# Side-chain replacements in a nanobody designed against a VapC toxin

The target is a VapC family toxin from a type II toxin-antitoxin system of Vulcanisaeta.

Target sequence: MPGRQIVCDVSVIVKWVIKEDYSDYAERIRIDCLNGRITVVIPSIAIAEVADALRKYYLRGLISEDYLRRALNLLKDSLLNIYGITWESIISASELSIKYGISIYDANIRGLSHET

Starting nanobody, numbered sequentially along the chain: QVQLQESGGGLVQAGGSLKLSCTASGLVSSILGMGWFRQIARKKREFVASINTLIGDTNYLDSVKGRFIISRDDAKNTLYLQMNSLKPEDTAVYYCAASLRFGTGFSTGEYGYWGQGTQVTVSS

Modelled complex:
């Protein structure tokens, strides 16, 4: 059975394949996700954002092209729950974002939770 | 989540060679590190060799460096340990280990998944 849903931003996902400060926190989330204790939810655009963040590490000479490819494949198989973004969902999320003082990203996820 | 199955152990005379295999199944693409450990009776498991699956870097126990070679076949999800110039002091149960976490590769505590072990006996 799927576990509790958790919204993660791009920086948390990047730490699954790049060790830096706060990696222990991100690692616990990843392990819990792989074990089925939680479901990590991200919007589909976050995949591109993660890839671009890893590309910046490559451009700085901190990882190789092979590393980048292997990291993306690892993330592909990490059991992420990926949801689509529409203009309608973003417009609704912008209203919630303003009302509650949260990011449009978080507001969009909360909108999906209301329907379930 | 990750299941590991070792094979290739056995009896060999000193100076001989063996190749150990460890086939991984389950969340194999999520593995960040793999390694080989060995245990002589009633002692702690000793680090032998490790490989980082993203970088590809390897590490070896000093006493096996130059004699043992760790390698991986990604297509078969199989980790190998080629053991050459075996000595009686290499006699042990050899364990394959895998980690979903970042680590140095040296410590048993870094590895969450273990095989059942395969006996290697080197006679004089």

All structures and changes in binding described here come from computation, not experiment.

(1) The replacements S30D, L100P and R101S are predicted to weaken binding greatly relative to the starting design. Originally, binder Ser30 and Leu100 make backbone hydrogen bonds with target Arg30, while binder Arg101 forms a salt bridge with target Glu27. The variant cannot be placed reliably on the target, perhaps because that charge pair is gone or because proline constrains the CDR3 loop. The starting design remains the current lead.

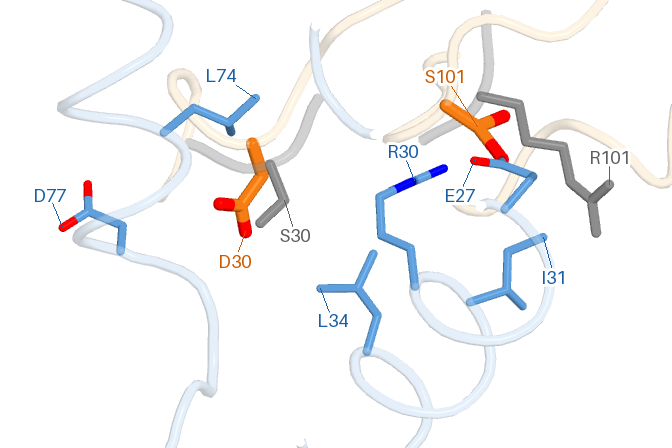
S30D and R101S are shown with old side chains in gray, new ones in orange, and target residues, including Glu27, Arg30 and Asp77, in blue. Throughout, dashed lines are the polar contacts of just the one model drawn; a bond that most other predictions lack is treated as absent in the text.

(2) Pairing L54M with R101N is predicted to impair binding severely. In the current lead, Leu54 of CDR2 rests against target Tyr67 and Arg70. Methionine is more flexible than leucine, and asparagine lacks the reach and charge that suit arginine to target Glu27. Either could be responsible, since no dependable bound arrangement emerges.

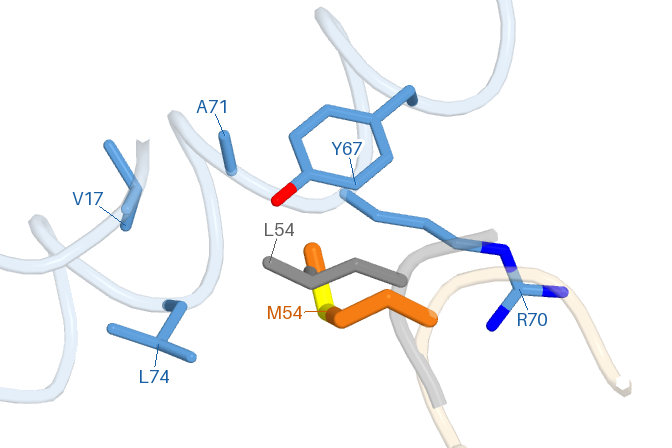
L54M is shown with target Val17, Tyr67, Arg70, Ala71 and Leu74.

(3) With L54N and R101Y, binding is predicted to weaken sharply. Asparagine puts a polar amide where leucine meets target Tyr67, and tyrosine offers bulk but no positive charge to target Glu27. Both are plausible costs, although the modelled complex is too uncertain to reveal new contacts.

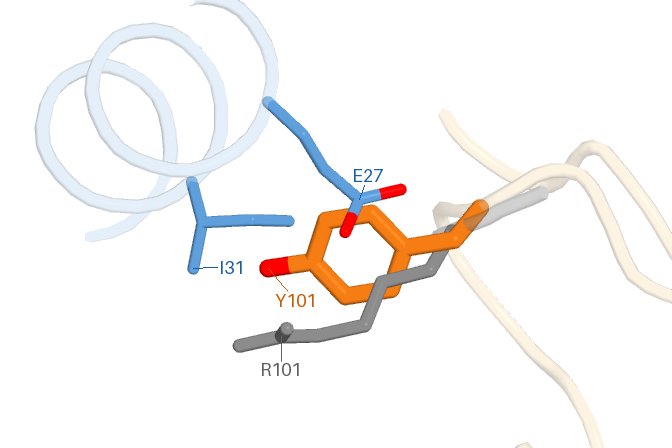
R101Y is shown beside target Glu27 and Ile31, with the variant superimposed on the earlier design's pose.

(4) The combination of S30D, L54V and L100M is predicted to impair binding greatly. Binder Arg101 is retained, yet the nanobody finds no well-defined position. Binder Asp30 may be repelled by target Asp77, valine may fall short of target Tyr67 and Arg70, and methionine may fit target Ile31 less well than leucine does.

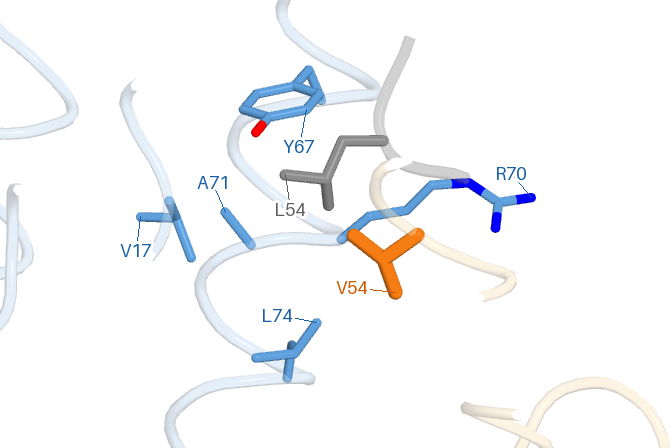
L54V appears among target Val17, Tyr67, Arg70, Ala71 and Leu74.

(5) This round introduces S30Y, T53D and R101Y, which are predicted to weaken binding substantially. Without a trustworthy model of the complex, the fate of the backbone hydrogen bond between binder Thr53 and target Arg70 is unknown. Likely liabilities are a large ring in place of serine beside target Leu34 and the removal of the charge facing target Glu27.

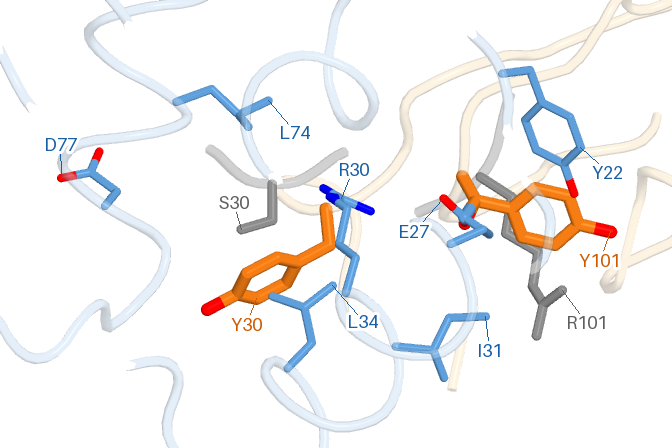
R101Y and S30Y are shown with target residues including Glu27, Arg30, Ile31 and Leu34.

(6) Together, S30V and G103R are predicted to improve binding, and the variant becomes the current lead. Binder Val30 keeps serine's contacts with target Arg30 and Leu34 and also presses against target Asp77. Binder Arg103 reaches target Tyr22, where glycine has no lasting contact. Elsewhere, binder Asp57 gains a salt bridge with target Lys19, while binder Gln1 and Leu27 release target Asn35 and Leu34, respectively. Fuller packing may explain the gain, but neither replacement is tested alone.

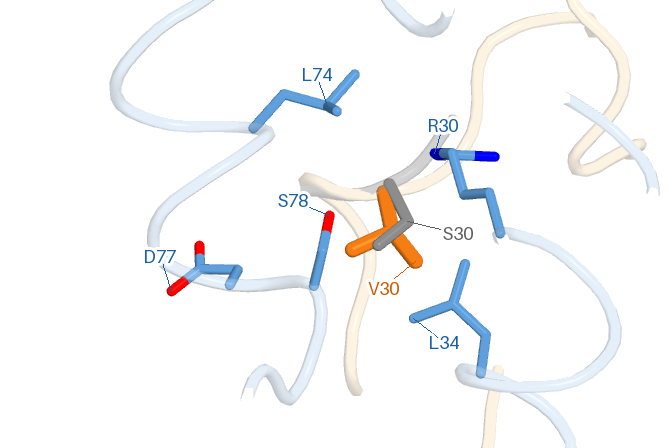
S30V is shown with target Arg30, Leu34, Leu74, Asp77 and Ser78.

(7) Making V28T, V30S and G105P is predicted to impair binding. Binder positions 28 and 105 have no persistent contact with the target before or after. The restored Ser30 trades valine's packing against target Asp77 for a hydrogen bond to that residue's backbone. This suggests a preference for valine, although threonine or proline could be altering loop shape.

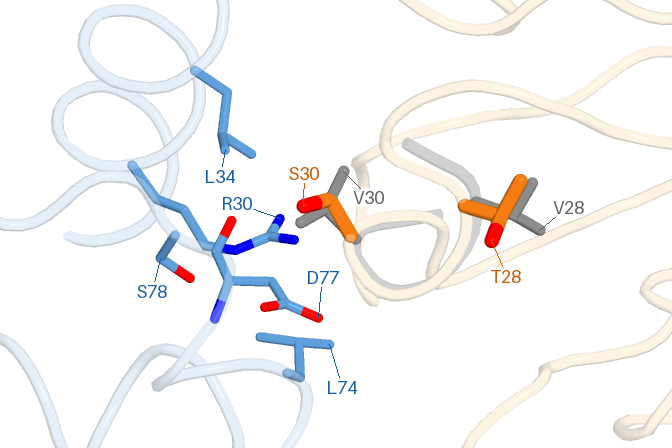
V30S and V28T appear with target residues including Arg30, Leu34 and Asp77.

(8) With I31L, F102L and T104P, binding is predicted to strengthen, and all three pass into the current lead. Binder Leu31 newly grazes target Leu74, while position 104 still has no stable partner. Binder Leu102 keeps phenylalanine's contact with target Lys19 and its backbone hydrogen bond with target Glu27, but gives up target Val17 and Tyr22. The salt bridge from binder Asp57 also disappears. These contacts do not explain the improvement.

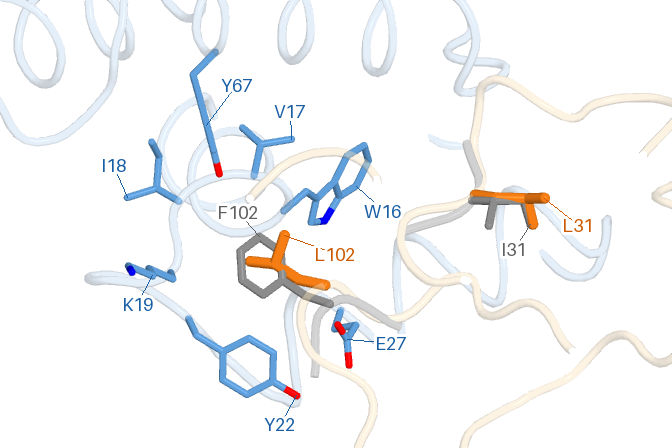
F102L and I31L are shown with target residues including Val17, Lys19, Tyr22 and Glu27.

(9) The set V30I, L54M and R101Y is predicted to weaken binding greatly. Binder Ile30 keeps the same partners as valine. Binder Met54, however, loses the contact with target Val17 and the backbone hydrogen bond with target Arg70 that leucine makes in the current lead. Binder Tyr101 still lies against target Glu27 but cannot form the salt bridge. These losses apparently outweigh a new charge pair between binder Asp74 and target Arg70.

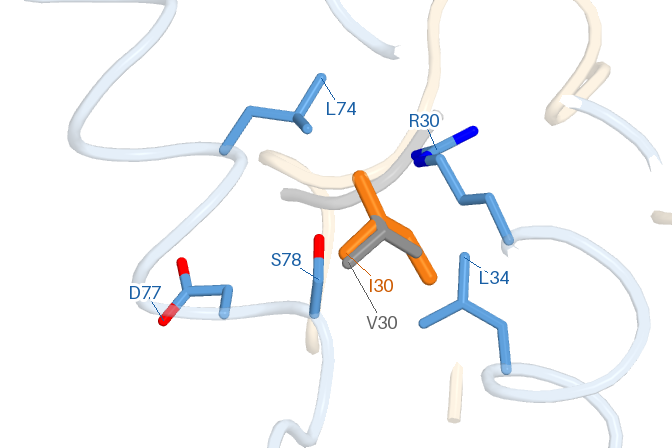
V30I is shown with target Arg30, Leu34, Leu74, Asp77 and Ser78.

(10) Introducing L32I, L100I and L102Y is predicted to impair binding severely. Binder Ile32 still meets target Leu74, and binder Ile100 still meets target Arg30, Ile31 and Leu34. Binder Tyr102 even adds packing against target Val17 and Tyr22 and a hydrogen bond to the backbone of target Lys19, although binder Leu54 loses target Ala71. The contacts offer little explanation; isoleucine's branching near the backbone or tyrosine's bulk may strain the loops.

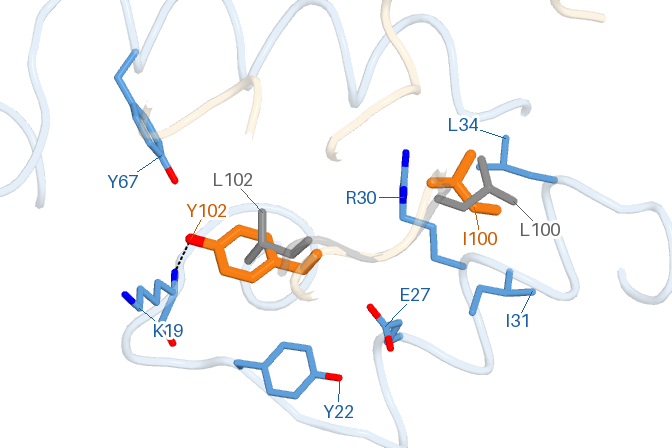
L102Y and L100I appear with target residues including Lys19, Tyr22, Ile31 and Leu34.

(11) When L27F, S29Y and V30G are made in CDR1, binding is predicted to weaken sharply. Binder Phe27 touches target Leu79 much as leucine does. Binder Tyr29 stays against target Asp77 but loses serine's hydrogen bond, and binder Gly30 retains only the backbone bond with target Arg30. Removing valine's packing against target Leu34 and Asp77 probably contributes, as may a looser loop.

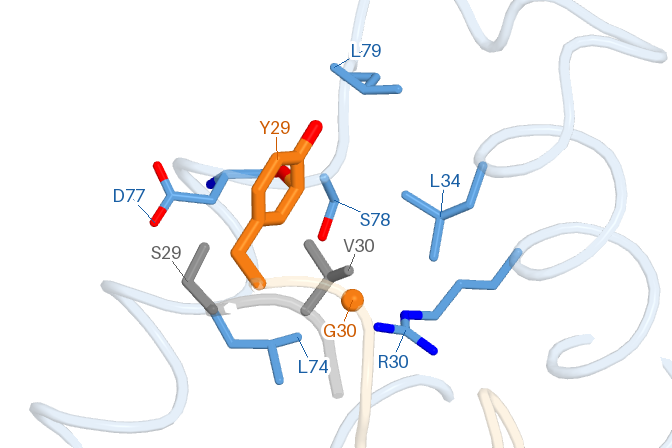
V30G and S29Y are shown with target residues including Arg30, Leu34 and Asp77.

(12) The replacements S29R, L32Y and Y113H are predicted to impair binding greatly. In the current lead, Ser29 hydrogen-bonds to target Asp77, Leu32 sits against target Leu74, and Tyr113 brushes target Asn35. None of the new residues maintains contact with the target, suggesting that the larger CDR1 side chains cannot be accommodated.

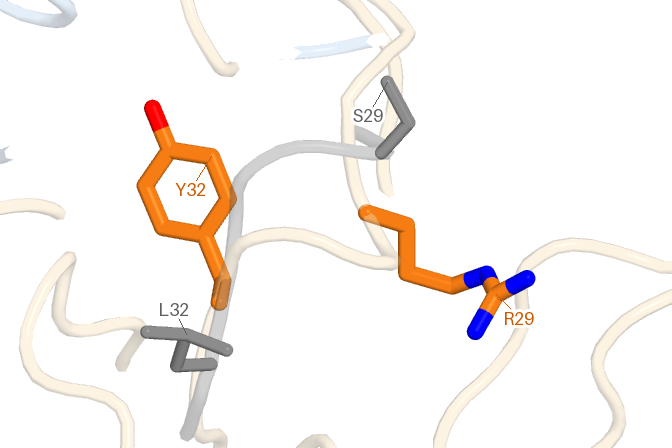
L32Y and S29R are shown with the old binder superimposed on the new pose and no target residue near enough to draw.

(13) Combining G33A, I55D and F106I is predicted to strengthen binding, and this variant takes over as the current lead. Where binder Ile55 merely leans on target Lys19, aspartate forms a salt bridge with it and also contacts target Tyr67. Binder positions 33 and 106 still lack sustained target contacts. Target Arg70 loses its backbone hydrogen bond with binder Thr53 and pairs with binder Asp74, though it also approaches the like-charged binder Arg72. The gain could reflect charge pairing or indirect effects on loop shape.

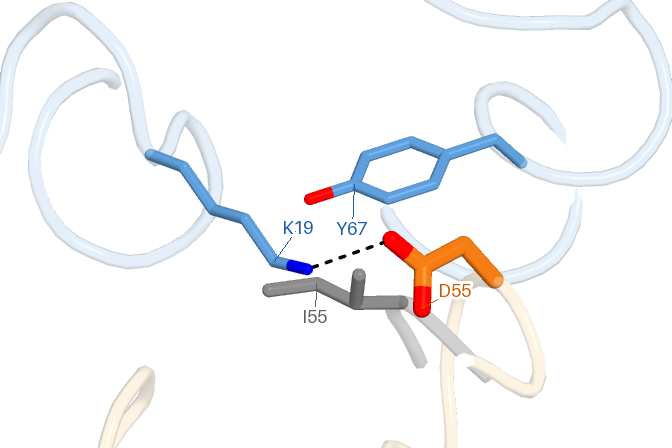
I55D is shown beside target Lys19 and Tyr67.

(14) With S29G, T53S and D55S, binding is predicted to be essentially unchanged, and the current lead is kept. Binder Gly29 loses the hydrogen bond to target Asp77, while binder Ser53, like threonine, only skims target Arg70. Binder Ser55 keeps target Tyr67 but forfeits the salt bridge with target Lys19. Neither polar interaction therefore seems essential, which cautions against crediting the previous round's gain to that salt bridge.

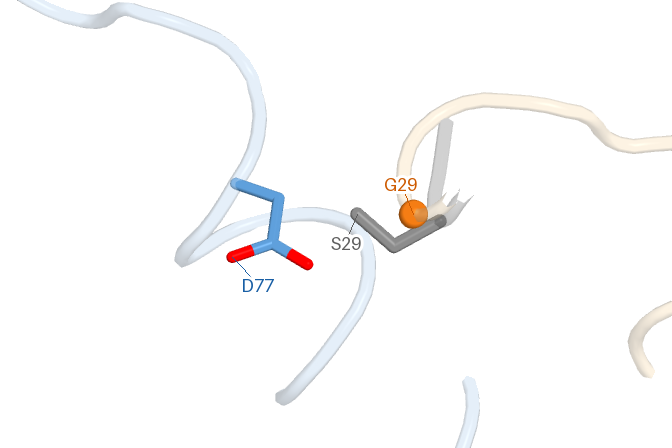
S29G is shown beside target Asp77.

(15) This round makes L32D, L102G and R103K, which are predicted to weaken binding drastically. In the current lead, Leu32 lies against target Arg30 and Leu74, Leu102 covers target Val17, Ile18 and Lys19, and Arg103 also touches that lysine. The variant yields no credible bound structure. A carboxylate at a largely nonpolar contact and the removal of a packing side chain seem likelier causes than the charge-preserving change to lysine.

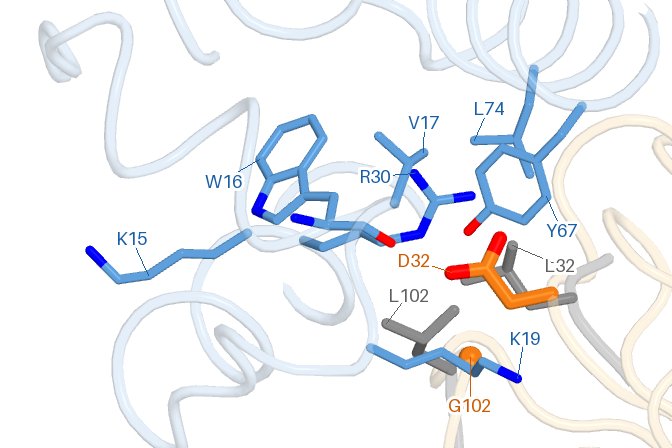
L102G and L32D appear with target residues including Val17, Lys19, Arg30 and Leu74.

(16) Together, L27K, L32K and L54I are predicted to impair binding severely. Binder position 27 remains peripheral. Binder Lys32 bonds to the backbone of target Trp16 and pairs with target Glu27, but lies near the positive target Arg30. Binder Arg101 meanwhile loses its hold on that glutamate, suggesting that the lysine displaces an existing salt bridge. Binder Ile54 keeps target Tyr67 and gains Leu74 on the same helix, but leaves target Val17, Arg70 and Ala71.

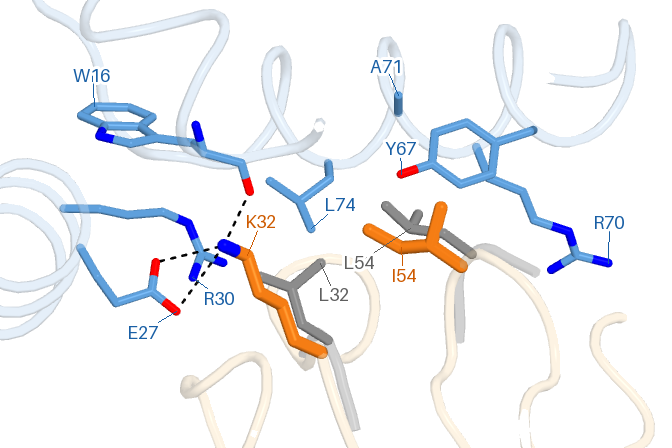
L54I and L32K are shown with target residues including Trp16, Glu27, Arg30, Tyr67 and Leu74.

(17) After S29Y, V30F and D55Y, binding is predicted to weaken greatly. Aromatic rings replace compact side chains that face target Asp77, Leu34 and Lys19, and the nanobody's placement becomes uncertain. Since round 14 tolerates losing the polar bonds at binder positions 29 and 55, crowding is the more plausible cause.

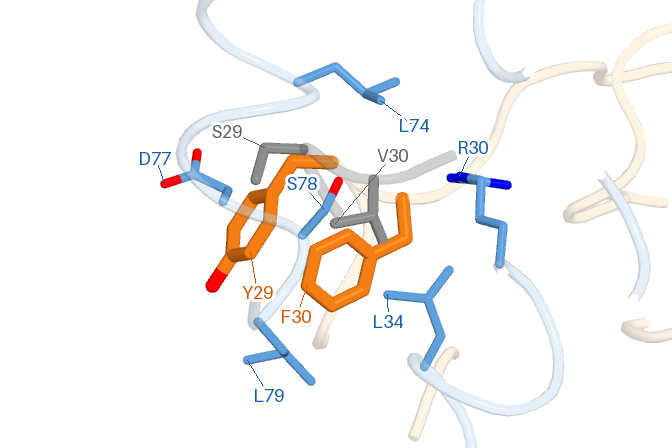
V30F and S29Y appear with target residues including Arg30, Leu34 and Asp77.

The best design overall comes from round 13 and is predicted to bind far more strongly than the starting nanobody. It carries S30V, I31L, G33A, I55D, F102L, G103R, T104P and F106I.

Final sequence: QVQLQESGGGLVQAGGSLKLSCTASGLVSVLLAMGWFRQIARKKREFVASINTLDGDTNYLDSVKGRFIISRDDAKNTLYLQMNSLKPEDTAVYYCAASLRLRPGISTGEYGYWGQGTQVTVSS

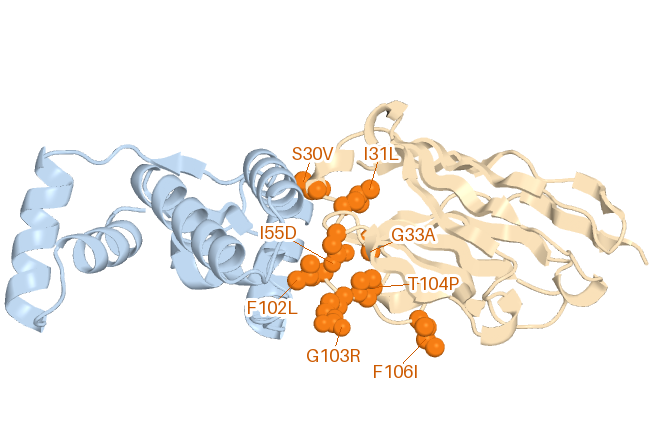
The whole final complex is shown with the target in pale blue, the binder in pale orange, and side chains that differ from the start as orange spheres.

The predictions favor a closely fitted aliphatic surface supported by a well-placed positive charge, although each preference is inferred from replacements made in groups. Binder Leu32 meets target Arg30 and Leu74; binder Leu54 fits among target Val17, Tyr67, Arg70 and Ala71; and binder Leu100 covers target Ile31 and Leu34. Valine is favored at binder position 30, between target Leu34 and Asp77, and leucine at binder position 102, against target Val17 to Lys19. Binder Arg101 supplies the charge opposite target Glu27, and every variant lacking it is predicted to bind much more weakly.

Binder positions 29 and 55 appear more forgiving if they stay small, with serine or glycine at the former and aspartate or serine at the latter. The predictions disfavor aromatic bulk at binder positions 29, 30 and 32, charge at 32, aspartate at 30, and glycine at 30 or 102. Even conservative replacements of the binder's leucines at 32, 54 and 100 occur only in much poorer variants, suggesting that side-chain shape matters to this target as well as hydrophobicity.